Minibinder design against a Lentisphaerota phage tail assembly protein

The target is a phage tail assembly protein from Lentisphaerota, or possibly one domain of it. Its sequence is: MAIMFDELVKTTVHIGIGKGKYIEVPMLTVEDFNTFKELQRNLAELNSASDTTELQRIDAIIEGRGKLAAMAAKVMPKELHENLKRMDYPTISMLVMVLCTGKDNSEDDDPEKKTALPSQLA

The starting binder has 70 residues in three helices: MSRKEVRERMNRLLDRLSAKVQAAARKRLRAVFTKAEMREHFELLEAIQKQAGAPGLGGEELEAKRKELQ

Structure prediction before any mutation:
């Protein structure tokens, strides 16, 4: 039997929930990250267009934020789903990026040290 | 251990085996997403929210803002 060590393969990420508390949640997929990058490209195109209305911009924000919140909800505990609904676009975007890559804005991005949670499989 | 617990442990094992391929792909994706690209991404989000009069708004607040624009 091949035993996978968490320090060799990152499958979860630790998310800070305030007051020094963390939760461990599954990571999102490569397909989710591709969707994230596509949304970013679509938003950049909208931002560069000279004829966008304020209503078109708010609609794009609602749609983009909503898709990212739904994506995060696939792995985040139900207890936190109301928090996802209240997050603004930059905040939910940061969460999704961390869930997709295991990387945040910190200078140190060595996730193996933080995600080496031992797991004994019977 | 109950049958439900056995199934749940087996599903976690299967997820870990599948996730190894995904983790390798994520490592490659992380290599191409630089700190500069992250900064540009968040600057874009901030700009377009400001242009929409919606900085810092979550889902319900965005819907309310949309109603104001109709």

The site is largely helical. Target F33, F36, Y89, P90, M94 and M97 offer a nonpolar surface to binder helix 2 and the loop before it. Target L55, I58, I61 and I62, flanked by acidic E54 and D59, face helix 3, while helix 1 starts out near target D6, V9 and M27.

All structures and outcomes here come from prediction, and no binding has been measured. Each mutant is compared with the parent, meaning the best design so far. Replacements are always in the binder.

When L45E and L57A are introduced into the parent, predicted binding declines sharply, and no reliable pose emerges. In the parent, L45 rests on target Y89 and P90, where a glutamate would put charge against nonpolar rings. Loop residue L57 only grazes target R65 and M87 to Y89. This mutant alone cannot show which replacement is responsible.

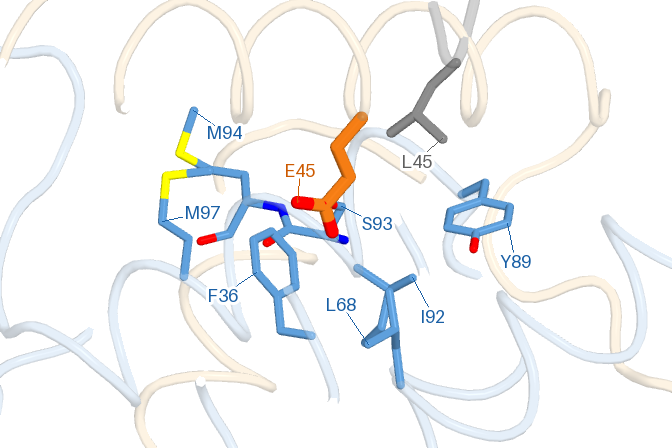
L45E overlaid on the parent's pose near target F36, Y89 and M97, with the old side chain gray, the new one orange and target residues blue. These views use one predicted model apiece and draw its polar contacts as dashes; some don't hold up in repeat predictions, and the text doesn't count them.

Against the target, the R26K and G59L mutant is predicted to perform far worse than the parent, with no dependable placement. The parent's R26 lies against target M27 and hydrogen bonds to the backbone of L28 and C100, an arrangement lysine may struggle to copy. G59 makes a backbone hydrogen bond with target K85, and such a close approach may leave little room for leucine.

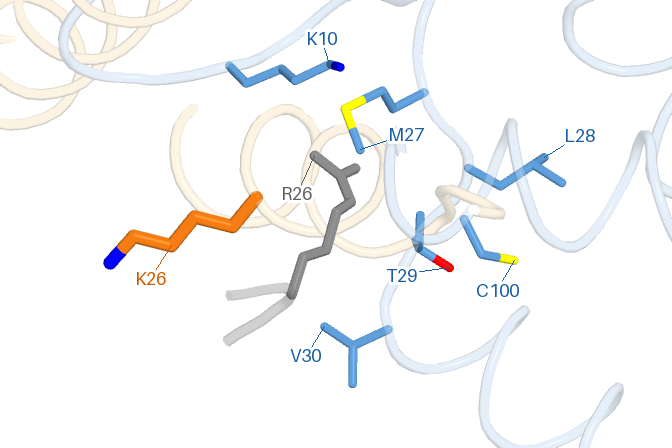
R26K overlaid on the parent's pose, with target M27, L28 and C100.

If we introduce A54I, the model shows looser binding. The loop alanine hardly reaches target I58, whereas isoleucine packs against both I58 and I61. However, binder L69 loses its contact with target L55. The added bulk may unsettle helix 3, so more local packing need not mean a better interface.

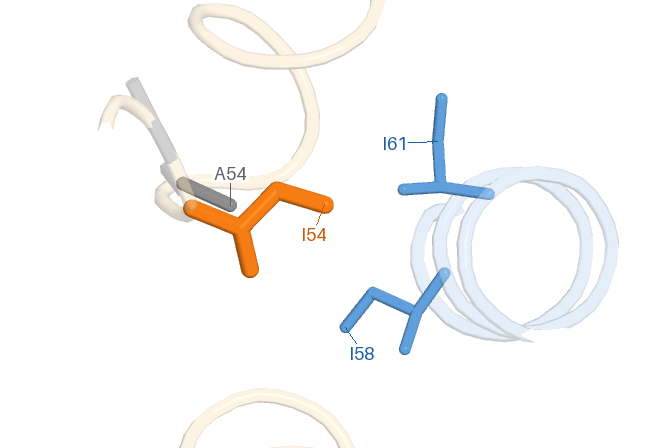
A54I beside target I58 and I61.

If R16K and R26K are introduced into the binder, binding is expected to stay about the same. The R16 salt bridge to target D6 disappears, as do the R26 contacts, and neither lysine finds a stable partner. The pose shifts, taking binder Q22 off target T29 and binder L29 off target F33. These helix 1 contacts appear dispensable, which makes G59L the likelier cause of the earlier loss with R26K.

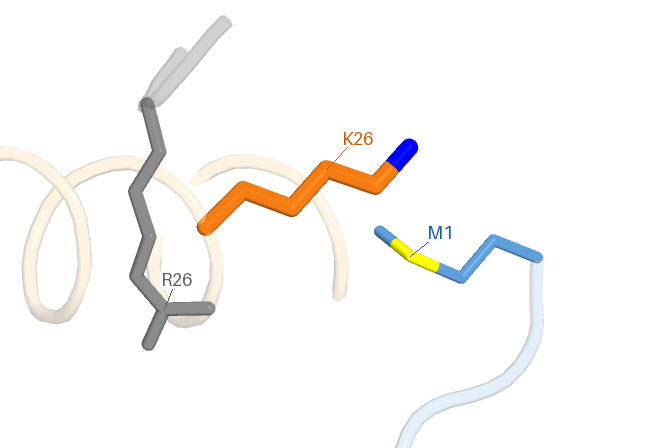
R26K near target M1, with the parent overlaid on the new pose.

Under R16N and R66D, predicted binding is severely impaired, and the model cannot settle on a pose. In the parent, R66 lays its long side chain across target L55, I58 and I62 and forms a salt bridge with D59. Aspartate is too short for that packing and would face a like charge. Since the R16 salt bridge has already been lost without cost, R66D is the stronger suspect, though it is not tested alone.

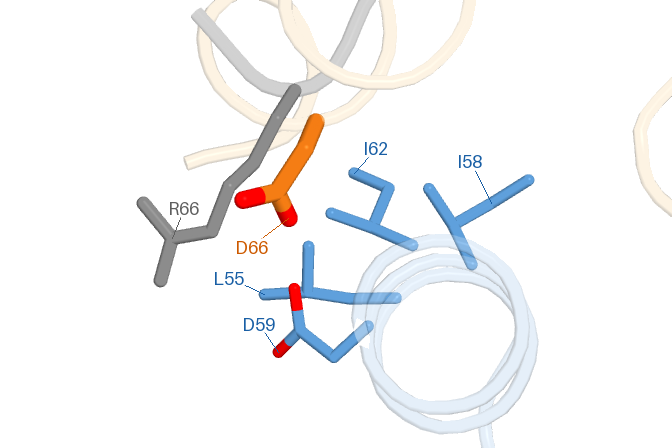
R66D with target L55, I58, D59 and I62.

When S18D is introduced into the parent, computed binding holds steady. Neither serine nor aspartate keeps a consistent contact with the target. The pose moves, and binder Q22 and R26 give up contacts with target T29, M27 and L28, again suggesting that this stretch of helix 1 contributes little.

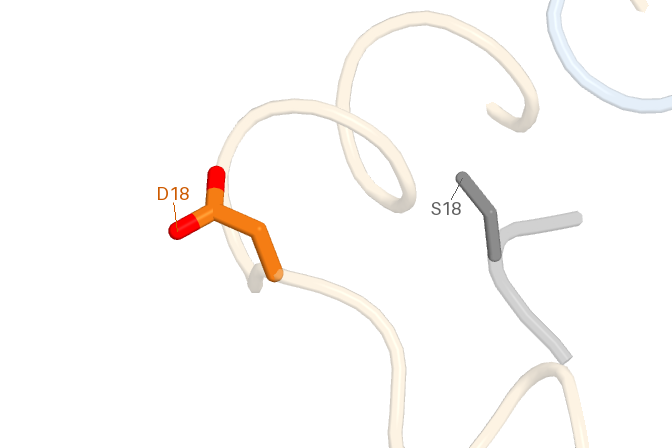
S18D with the parent overlaid on the new pose and no target residue close enough to draw.

Against the target, the G58Q mutant is predicted to perform worse than the parent. The loop glycine only skims target R65 and K85 to D88, while glutamine packs on D88 and P90 and hydrogen bonds to the Y89 backbone. In the shifted pose, binder E37 pairs with target K37 and binder H41 engages target Y89, but Q22, R26 and F42 of the binder each lose a contact. The contacts do not clearly explain the decline; the loop may need glycine's flexibility.

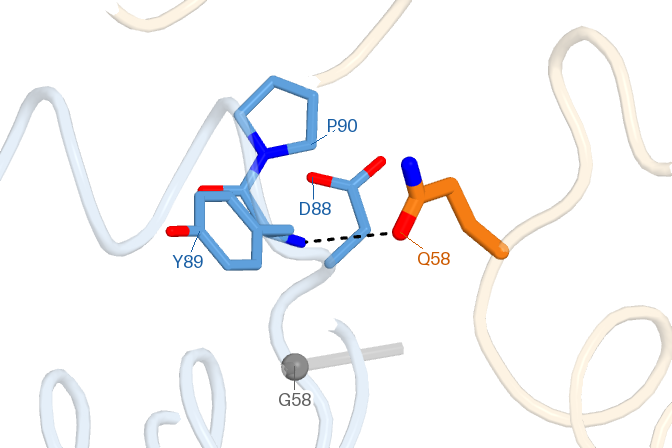
G58Q with target D88, Y89 and P90, the parent overlaid on the new pose.

If we introduce L57A alone, we see much looser predicted binding and no credible pose. L57 makes so little contact with the target that its interface role hardly accounts for this. It may instead support the loop between helices 2 and 3. This replacement is enough to explain the first mutant's result, leaving the effect of L45E unknown.

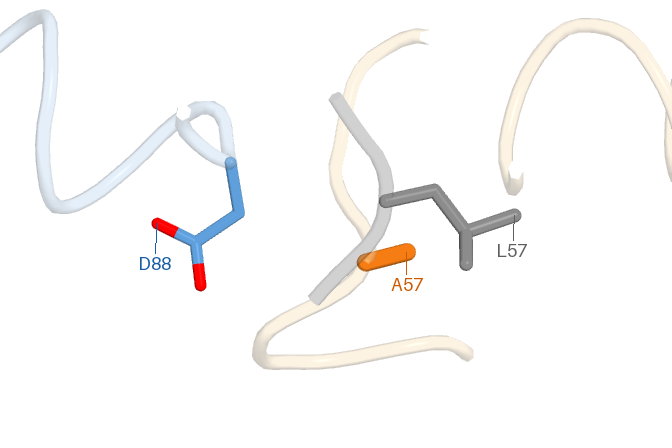
L57A near target D88.

If R16K and L69D are introduced into the binder, modelled binding weakens. The pose shifts, and K16 merely brushes target F5 where arginine paired with D6. L69 had packed on target E54, L55 and I58, but aspartate gives up that packing and brings a negative charge close to E54. R16K was tolerated in an earlier pair, so L69D is the more probable cause.

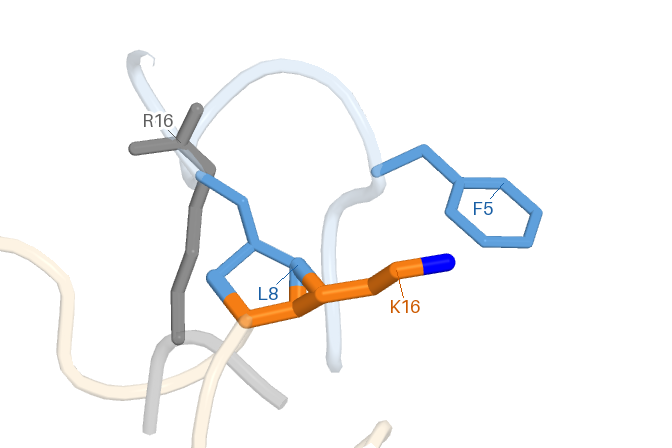
R16K near target F5 and L8, with the parent overlaid on the new pose.

Under R26L and L44R, predicted binding is preserved. L26 still packs on target M27 but cannot make arginine's hydrogen bonds. R44 finds no lasting contact, whereas leucine lay against target L43, A44 and N47. Binder L29, M38 and H41 gain packing on target T101, M94 and M97, respectively, while binder F42, I48 and Q49 lose some, and these changes may roughly cancel.

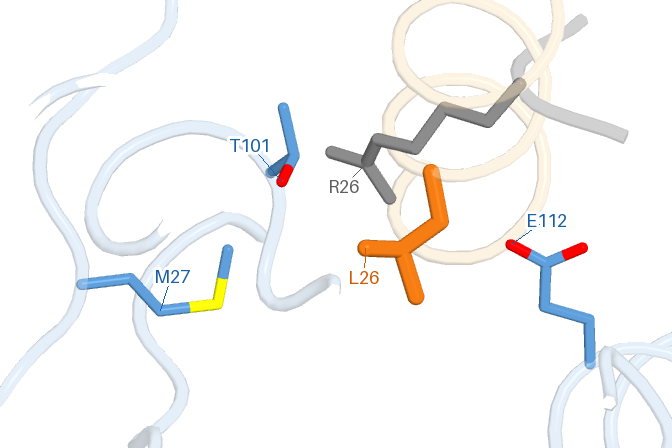
R26L with target M27, T101 and E112, the parent overlaid on the new pose.

When L44V and G56N are introduced into the parent, computed binding is about unchanged. Valine retains leucine's contacts with target L43, A44 and N47, and N56, like the glycine, only just reaches target D88. The pose shifts, and binder Q22 and R26 again lose contacts with no net cost. Positions 44 and 56 both seem permissive.

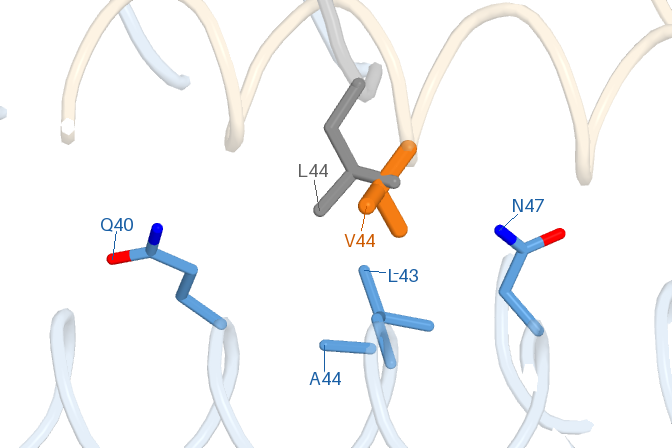
L44V with target Q40, L43, A44 and N47.

Against the target, the S18D and L45A mutant is predicted to perform far better than the parent. D18 still has no stable contact, and A45 packs on target Y89 and P90 as leucine did. Binder Q22 gains hydrogen bonds to target V30 and E31, and the binder R30 backbone gains one to target K103, while binder R26, F42 and L44 each lose a contact. S18D was neutral alone, which points to L45A or the combination. A smaller side chain may let helix 2 seat more comfortably against the target's rings. Both replacements are carried forward in the new parent.

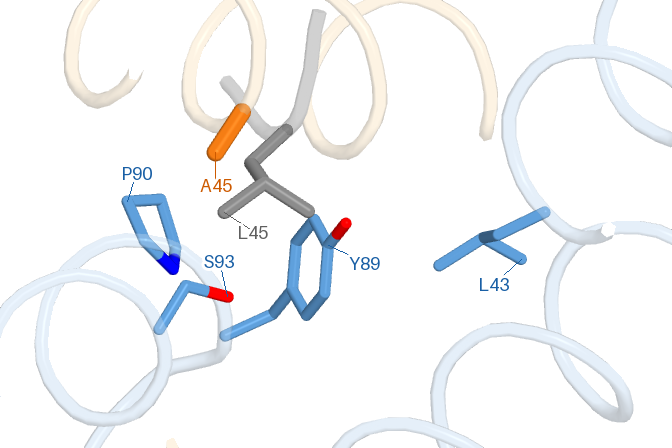
L45A with target L43, Y89, P90 and S93.

If we introduce F33R and A52G, the prediction is much looser binding, with no well-defined pose. In the parent, binder F33 packs on target M97 and T101 and makes a backbone hydrogen bond to K103, and A52 sits against target R57. Arginine would put a charge on a nonpolar patch near a lysine, while glycine would remove a contact and could loosen helix 2. Either or both may be responsible.

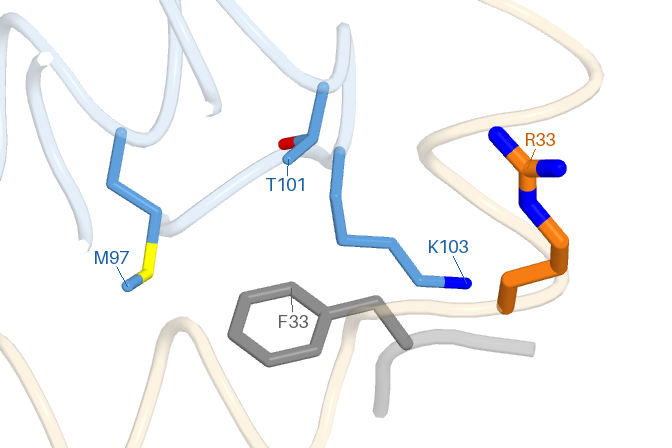
F33R overlaid on the parent's pose, with target M97, T101 and K103.

If F42R is introduced into the binder, binding is expected to improve greatly. Phenylalanine packed on target P90 and M94, whereas arginine hydrogen bonds to T91. The pose shifts, so that binder Q22 leaves target T29 and V30 and binder R3 packs on target N47 and S48, despite the nearby positive charge of target R57. Helix 1 now runs along the target helix spanning F33 to S48, and binder D18 forms a salt bridge with target K37. The gain may owe more to this rearrangement than to the bond with T91. This mutant becomes the parent.

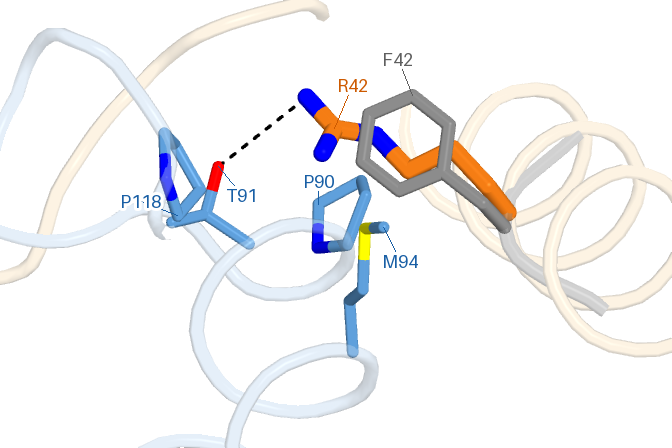
F42R with target P90, T91, M94 and P118.

Under R7Y and G59W, predicted binding is greatly impaired. Y7 keeps arginine's packing on target A44, E45 and S48, but loses the salt bridge to E45 and the hydrogen bond to S48. W59 packs on target I62 and R65 at the expense of the backbone bond to K85. Binder A31 also loses its backbone bonds to target T101 and G102, and binder M38 leaves target V98. The two replacements cannot be separated, though both mutants with bulk at position 59 fare poorly.

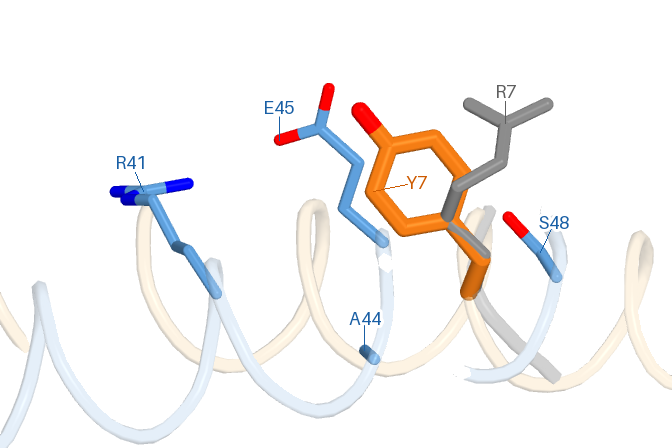
R7Y with target R41, A44, E45 and S48.

When Q51S and Q70I are introduced into the parent, modelled binding stays level. Serine keeps the hydrogen bond to target N47, and isoleucine packs on target L55 as glutamine did. Binder R66 adds packing on target D59, while binder K65 loses its salt bridge to target E54. With the local roles preserved and no clear gain, the parent is retained.

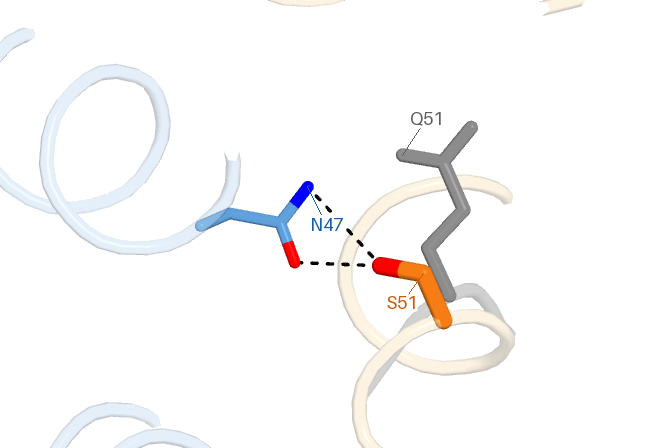
Q51S beside target N47.

The best design overall carries S18D, L45A and F42R. It has a confidently modelled interface and is predicted to bind far better than the starting binder: MSRKEVRERMNRLLDRLDAKVQAAARKRLRAVFTKAEMREHRELAEAIQKQAGAPGLGGEELEAKRKELQ

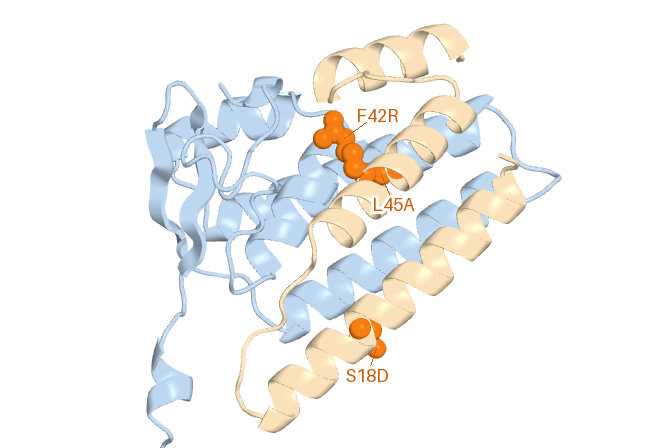
The final complex, with the target pale blue, the binder pale orange and the side chains that differ from the start as orange spheres.

For this target, the predictions favor a nonpolar center with matched polar edges. Binder F33 and M38 cover the patch around target M97, a small alanine at 45 fits against target Y89 and P90, and arginine at 42 reaches target T91. On helix 3, L62, R66 and L69 supply long side chains for the target's L55, I58 and I62 surface, with R66 also pairing with target D59. In the final pose, binder R7, D15 and D18 complement target E45, R41 and K37, although their individual contributions are not isolated. Positions 26, 44, 51, 56 and 70 tolerate change in the parents where they are tried.

The predictions also favor leaving the loop into helix 3 largely intact, with alanine at 54, leucine at 57 and glycine at 58. On the weaker evidence of paired replacements, they argue against bulk at 59, a charge at 33, and acidic residues at 66 or 69 facing target D59 and E54.